# Designing a minibinder for an MpsC domain protein

The target is the Na+-translocating membrane potential-generating system MpsC domain-containing protein from a Bacillota bacterium, or possibly one domain of it. Its site combines nonpolar helical surfaces with loops that offer hydrogen bonds.

Target sequence: MYKEKVRINKIINELLSFLLKENATSIHININDSDNEVKITILGNVKDFNKDKLNKLKRKLIGSRSEGIEELFWELVGDMNINDELNLLGTMIDESSIDLINSKCLKICVLRKKLKKG

Starting binder, 88 residues: NEEEIKEIAKFVYSLVKLLKAAKGKEGKEKILKFLRKNEEGIEKKAKSQEVKSLKSFLEVLLEAFKKNGKFSVESEEEILKIVREILQ

The predicted pose of the binder on its target:
Amino acid sequence: MYKEKVRINKIINELLSFLLKENATSIHININDSDNEVKITILGNVKDFNKDKLNKLKRKLIGSRSEGIEELFWELVGDMNINDELNLLGTMIDESSIDLINSKCLKICVLRKKLKKG
Amino acid sequence: NEEEIKEIAKFVYSLVKLLKAAKGKEGKEKILKFLRKNEEGIEKKAKSQEVKSLKSFLEVLLEAFKKNGKFSVESEEEILKIVREILQ
């Protein structure tokens, strides 16, 4: 559907914007669009990304997609009635994983399941 | 059951985060309207023993929101802590 691609693009943009704000270099984005889900992986080399920042990011990205709430979120975004869209990224995704590899590479993977016809 | 508890926890977690992020009176009013419309549905979802505990939590949240039309930052953070533990 037309709206779904716009929503995927929004998720990518929020993740990219986060890495850019953290002054990440060597940013890589992979999108795996399969029959049942879309998996977005973003990597970036970060400096001084400590455990506290990592834990805060993990909390923001807890997959908490819930019927009704996600649609309310999209309505509020469309009306420009919302702040801090990274903090709400979890409302748009089903699962996430965040790893900091060798204290240098931040890897963020989010998963969004596709809805069945109905 | 455990799946039901997780679904209610996801609902609460997303709702509280959305309330924190909503801009001004207009944004918050849209969320209030959504909550009033869904109040009965929330109670129907909260039937297991663990869900009864979360249901009581949701009832306190909804009652406070109805009485004040506001949501305090301290209440929101405390709710988020509880719900995060359920989701983890």

All structures and outcomes here are computed, and none comes from an experiment.

Binder helix 1 initially lies across target Ile69, Leu72 and Phe73, with helix 2 alongside, and the loop joining these helices approaches target Asn81. Each variant is compared with the template, the best design so far. Mutations are always in the binder, and target residues are labelled as such.

## Helix 1 and the adjoining loop

Problem: What does A22D do in the binder loop?

Solution: The variant ranks far worse. Ala22 only grazes target Asn81, and with aspartate the binder cannot be placed reliably. A charge may be unwelcome so near the nonpolar target Leu76.

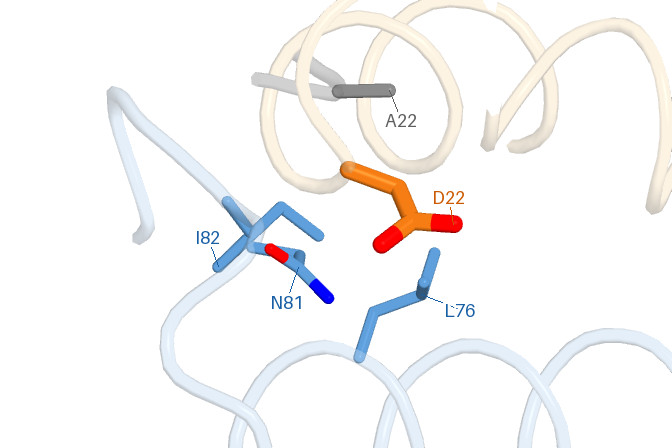
A22D laid onto the template's pose near target Leu76, Asn81 and Ile82, with the old side chain gray, the new one orange and target residues blue. Dashes in these pictures mark polar contacts in a single prediction; the discussion ignores those that don't recur across predictions.

Problem: How does G24S, further along the loop, fare?

Solution: Predicted affinity is higher, and this becomes the template. Gly24 has no lasting contact, whereas Ser24 hydrogen-bonds to target Asp79 through both backbone and side chain. New backbone bonds also join Ala21 to target Asn81 and Lys23 to target Asp79. This pairing seems to outweigh the loss of the Lys30 salt bridge to target Asp79 and of Leu18 packing against target Leu76.

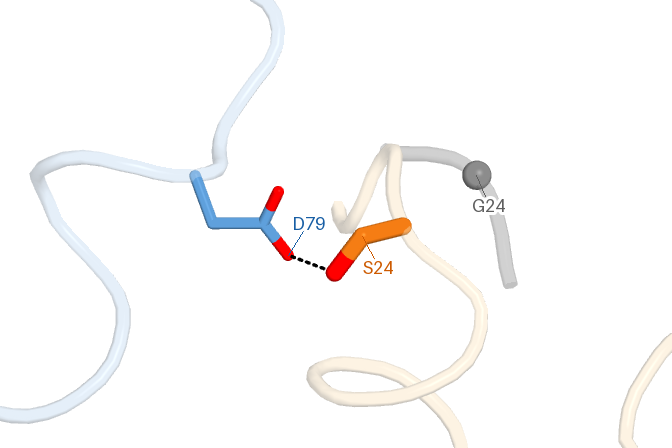
G24S beside target Asp79.

Problem: What happens when K17Y/A21F puts aromatic rings on helix 1?

Solution: It ranks far worse. In the template, Lys17 hydrogen-bonds to the backbone of target Arg59, Lys60, Ile62 and Asn87, and Ala21 pairs with target Asn81. The variant has no dependable pose. Either ring could crowd the interface, but their effects cannot be separated.

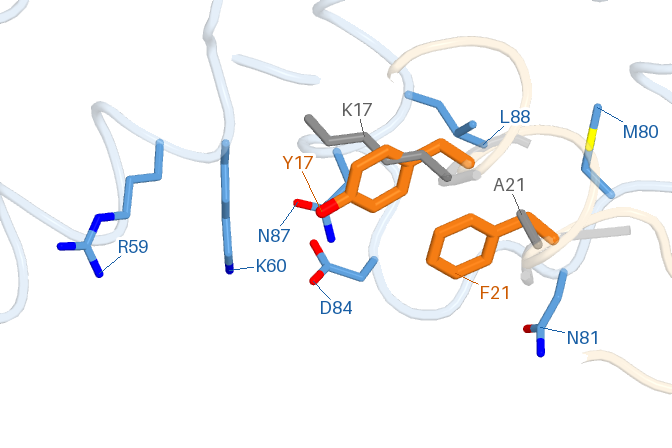
K17Y/A21F with target Arg59, Lys60, Asn81, Asn87 and Leu88.

Problem: What follows from removing a loop methyl group with A22G?

Solution: Predicted affinity is far lower. Ala22 now only brushes target Asp79, yet glycine leaves the binder's placement uncertain. Its flexibility may unsettle the loop's backbone pairing.

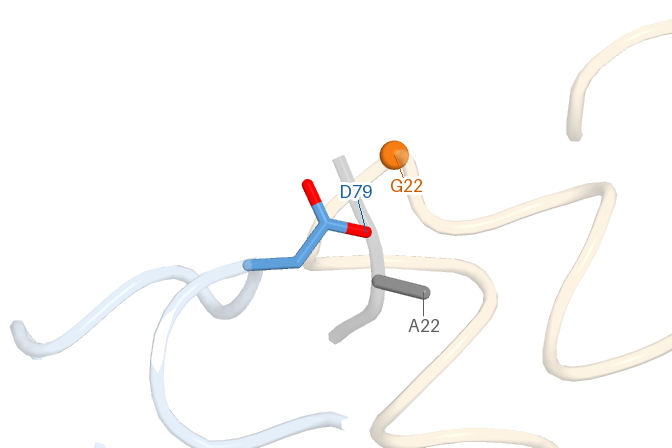
A22G laid onto the template's pose, near target Asp79.

Problem: How does helix 1 respond to L18F?

Solution: The variant ranks far below the template. Leu18 nestles among target Leu72, Phe73, Met80 and Leu88, while Phe18 yields no trustworthy pose. The ring is also nonpolar, so its shape is the likely difficulty.

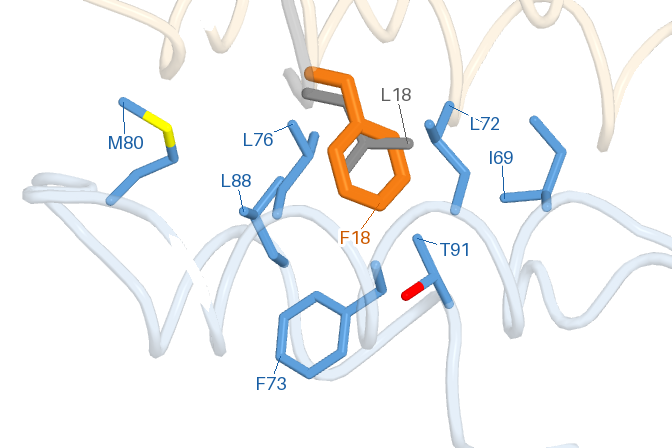
L18F among target Leu72, Phe73, Met80 and Leu88.

Problem: What comes of L18D/I31M, in helices 1 and 2?

Solution: This pair ranks far worse. Leu18 fills the nonpolar patch and Ile31 rests on target Leu76, but their replacements cannot be placed with confidence. Burying aspartate is probably costly, though Met31 may contribute.

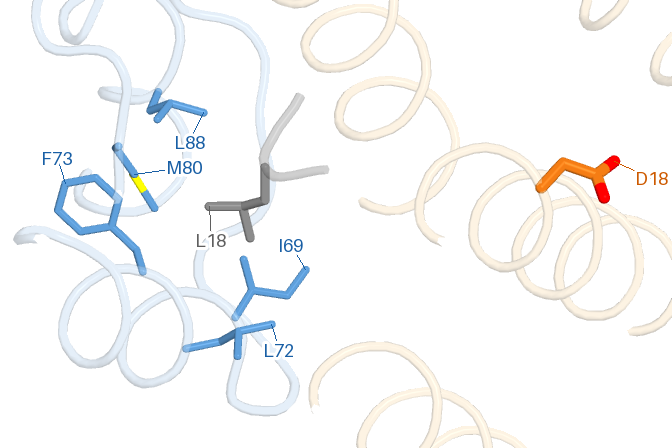
L18D laid onto the template's pose, facing target Leu72, Phe73, Met80 and Leu88.

Problem: Where does K10P/L18M, within helix 1, rank?

Solution: It ranks worse. Met18 keeps leucine's partners, and Pro10, like Lys10, only skims target Ser64. However, Tyr13 leaves target Ile62, while Ser14 and Lys17 lose bonds to the backbone of target Ser64 and Lys60, respectively. Proline may distort the helix, or methionine may seat it differently.

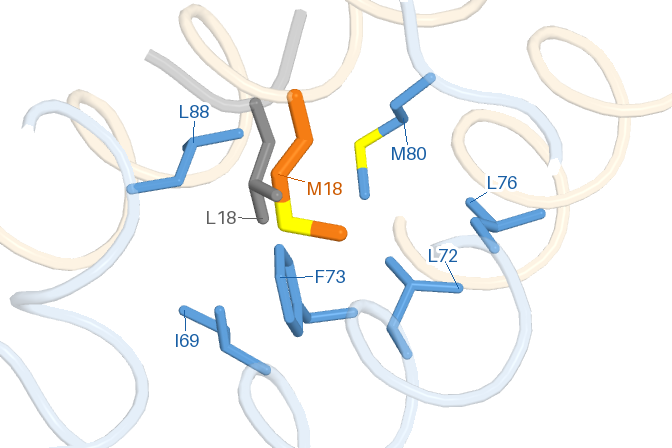
L18M with target Leu72, Phe73, Met80 and Leu88.

## The supporting helices and the rim

Problem: What is the effect of F57K/L80V, in helices 3 and 4?

Solution: Predicted affinity is far higher, and both mutations are carried forward. Neither position holds a steady target contact before or after, and Lys30 stops touching target Leu76, so the contacts do not explain the gain. A change in the binder's own packing is one possibility.

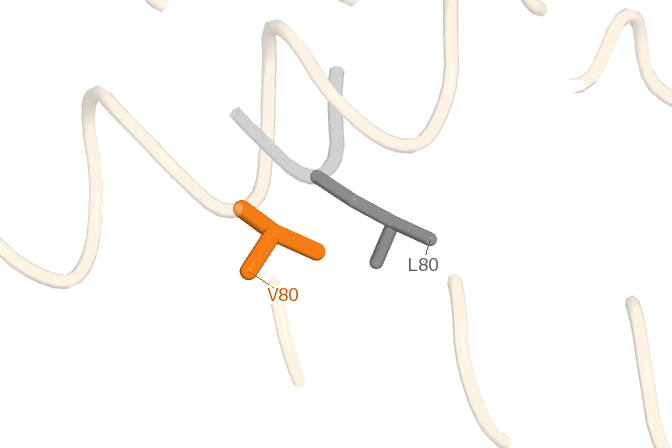
L80V, with no target residue near enough to draw.

Problem: How does Y13L/A22V, in helix 1 and the loop, compare?

Solution: It ranks better and becomes the template. Leu13 keeps tyrosine's contact with target Ile62 and adds target Ser64. Val22 keeps alanine's contact with target Met80 and reaches target Leu76. Lys17 also meets target Thr91, although Ser14 loses its bond to the target Ser64 backbone. Fuller packing plausibly helps, but neither mutation can take the credit alone.

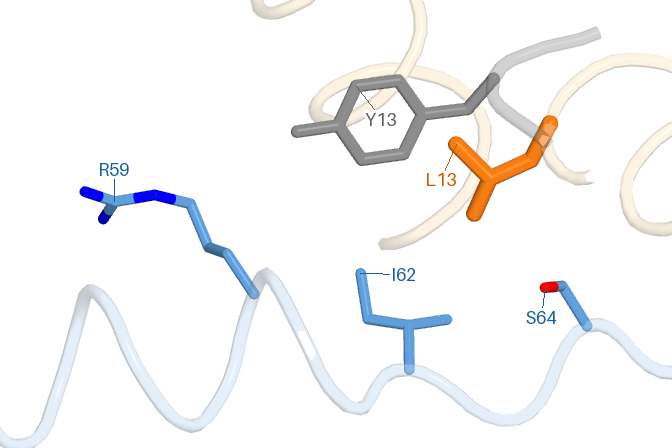
Y13L near target Arg59, Ile62 and Ser64.

## The central patch and its polar borders

Problem: What does L18M do by itself?

Solution: Predicted affinity is lower. Met18 retains target Leu72, Phe73 and Met80 and adds target Leu88. Ser14 and Lys17 gain bonds to the target backbone, but both lose target Thr91, and Leu13 loses target Ser64. The longer, more flexible side chain may shift how the helix sits.

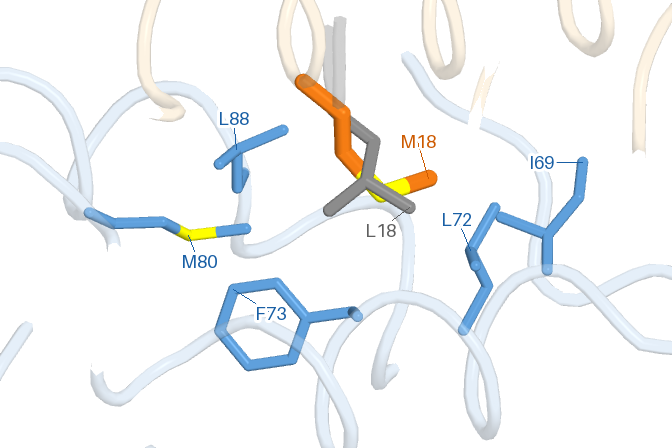
L18M among target Ile69, Leu72, Phe73, Met80 and Leu88.

Problem: How does L15Q/K23R, spanning helix 1 and the loop, fare?

Solution: The variant ranks far worse. Arg23 preserves lysine's contacts and adds a salt bridge to target Asp79 and a bond to the target Gly78 backbone. Gln15 still touches target Ile69, but puts a polar amide where leucine offered hydrocarbon. That mismatch may outweigh the new bonds, though neither mutation is tested alone.

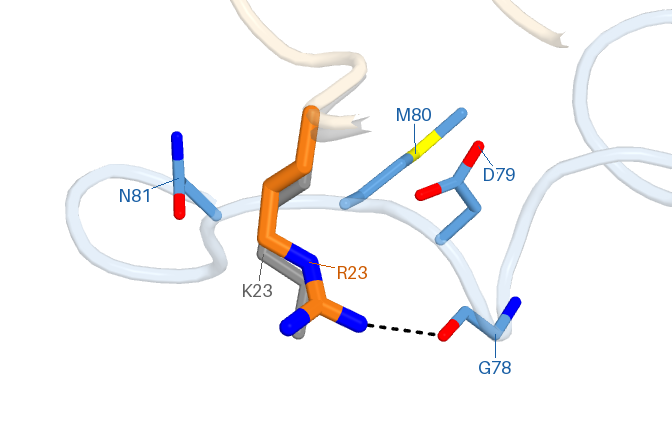
K23R beside target Gly78, Asp79, Met80 and Asn81.

Problem: What does K17P do to helix 1?

Solution: Predicted affinity is far lower. Lys17 bonds to the backbone of target Lys60 and Asn87 and lies against target Thr91, whereas Pro17 gives no reliable pose. Proline cannot donate those bonds and may also kink the helix.

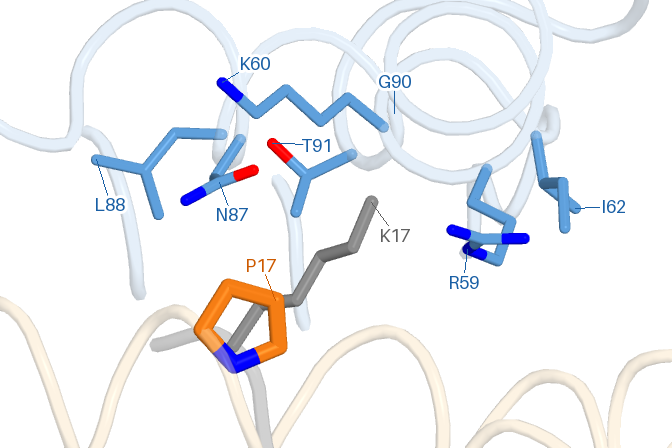
K17P with target Lys60, Asn87 and Thr91.

Problem: What follows from reversing a charge on helix 4 with E76R?

Solution: It ranks worse. Glu76 lightly touches target Asn87, while Arg76 has no lasting partner, and Ser14 gains a bond to target Ser64. These small changes leave the result unexplained.

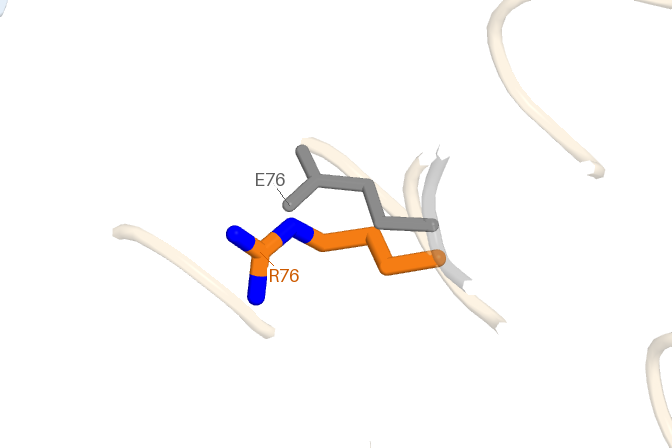
E76R with the template laid onto the variant's pose and no target residue near enough to draw.

Problem: Where does the helix 1 pair L13A/L18I rank?

Solution: It falls far below the template. Ala13 gives up target Ile62 and Ser64, and Ile18 keeps target Phe73 but loses target Leu72 and Met80. Ala21 picks up target Met80, yet Ser14 and Lys17 lose target Thr91. Thinner packing at both mutated positions is a likely cause.

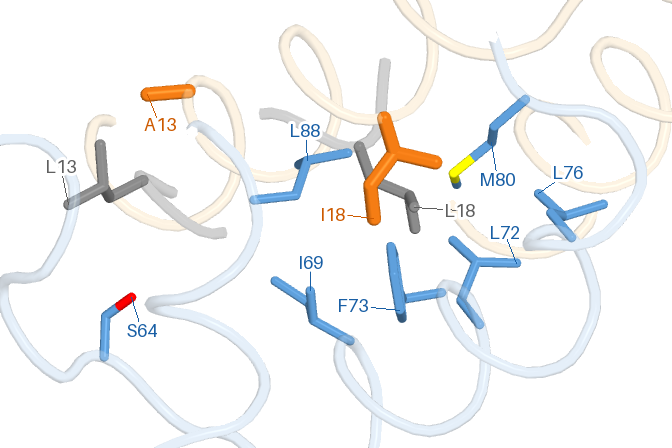
L13A/L18I with target Ser64, Leu72, Phe73 and Met80.

Problem: How does L18F behave on the current template?

Solution: Again it ranks far worse. This time there is a pose, in which the ring keeps target Phe73 and Met80, loses target Leu72 and reaches target Ile69, Leu88 and Thr91. Ser14 also gains bonds to target Ser64. Wider contact apparently cannot replace leucine's fit.

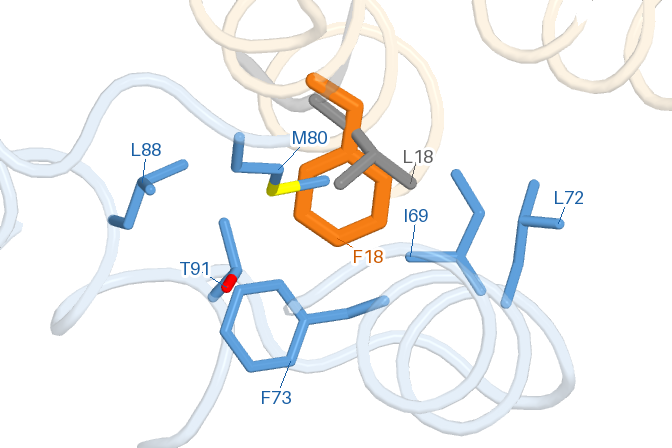
L18F among target Ile69, Leu72, Phe73, Met80, Leu88 and Thr91.

Problem: What does K10T do earlier in helix 1?

Solution: Predicted affinity is far lower. Both side chains touch target Ser64, and Ser14 regains a bond to that residue's backbone. However, Ser14 and Lys17 lose target Thr91, and Leu18 loses target Met80. Threonine suits helices less well than lysine, which may disturb packing further along.

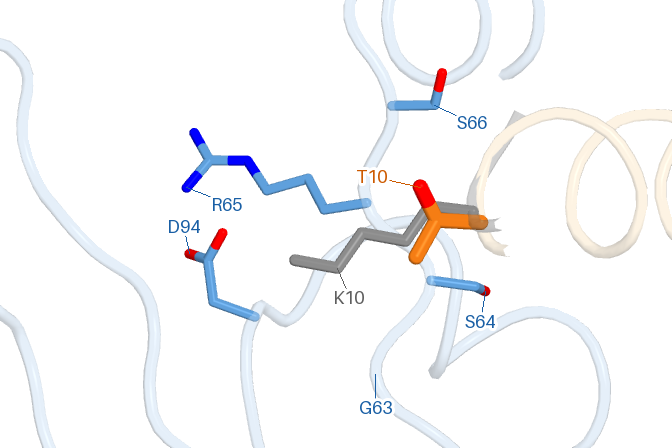
K10T near target Gly63, Ser64, Arg65, Ser66 and Asp94.

Problem: How does K10L/A21N, also on helix 1, compare?

Solution: The variant ranks worse. Leu10 keeps target Ser64 and adds target Gly63, while Asn21 keeps alanine's contacts and bonds further to target Asn81. Ser14 and Lys17 gain bonds to the target backbone, but Leu13, Ser14 and Leu15 lose packing against target Ser64, Thr91 and Ile69, respectively. The lost packing may matter more, and either mutation could be responsible.

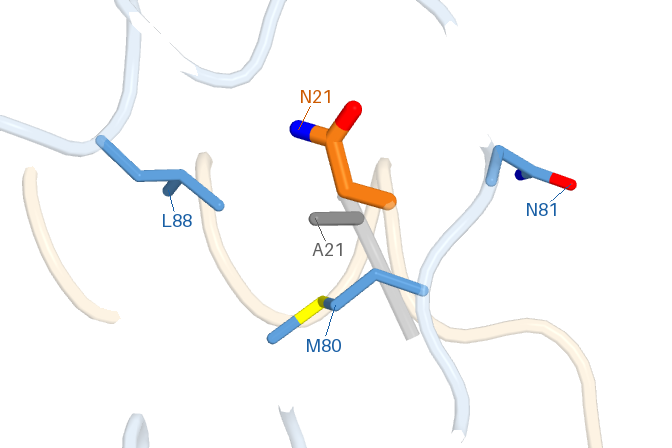
A21N beside target Met80, Asn81 and Leu88.

## The whole interface

The best design carries Y13L/A22V/G24S/F57K/L80V. It ranks far better than the start, and its interface is predicted with confidence.

Final sequence: NEEEIKEIAKFVLSLVKLLKAVKSKEGKEKILKFLRKNEEGIEKKAKSQEVKSLKSKLEVLLEAFKKNGKFSVESEEEIVKIVREILQ

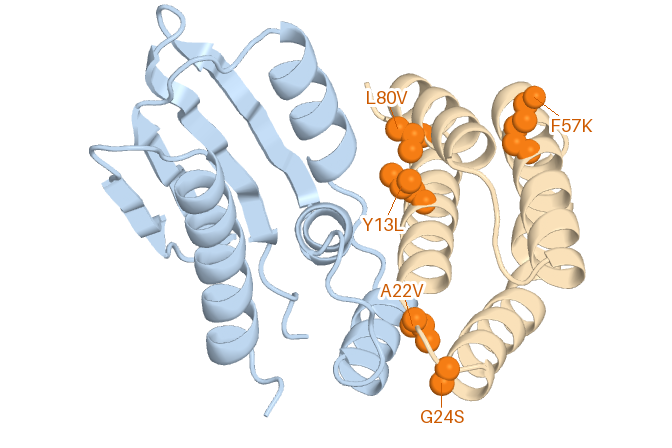
The final complex, with the target pale blue, the binder pale orange and side chains that differ from the start as orange spheres.

The predictions favor a nonpolar binder face centred on Leu18, against target Leu72, Phe73 and Met80. Around it, Phe11, Leu15, Ile31 and Phe34 cover target Ile69, Leu72 and Leu76, while the long Lys17 donates hydrogen bonds to the target backbone. They also favor backbone pairing of Ala21 and Lys23 with target Asn81 and Asp79, supported by a small polar Ser24. Nonpolar Leu13 with Val22, and the more distant Lys57 with Val80, are supported only as pairs.

For higher predicted affinity, keep Lys10 and Glu76, and avoid reshaping Leu18, putting proline in helix 1, or placing aspartate or glycine at position 22. Be wary of gaining hydrogen bonds at the expense of packing along helix 1.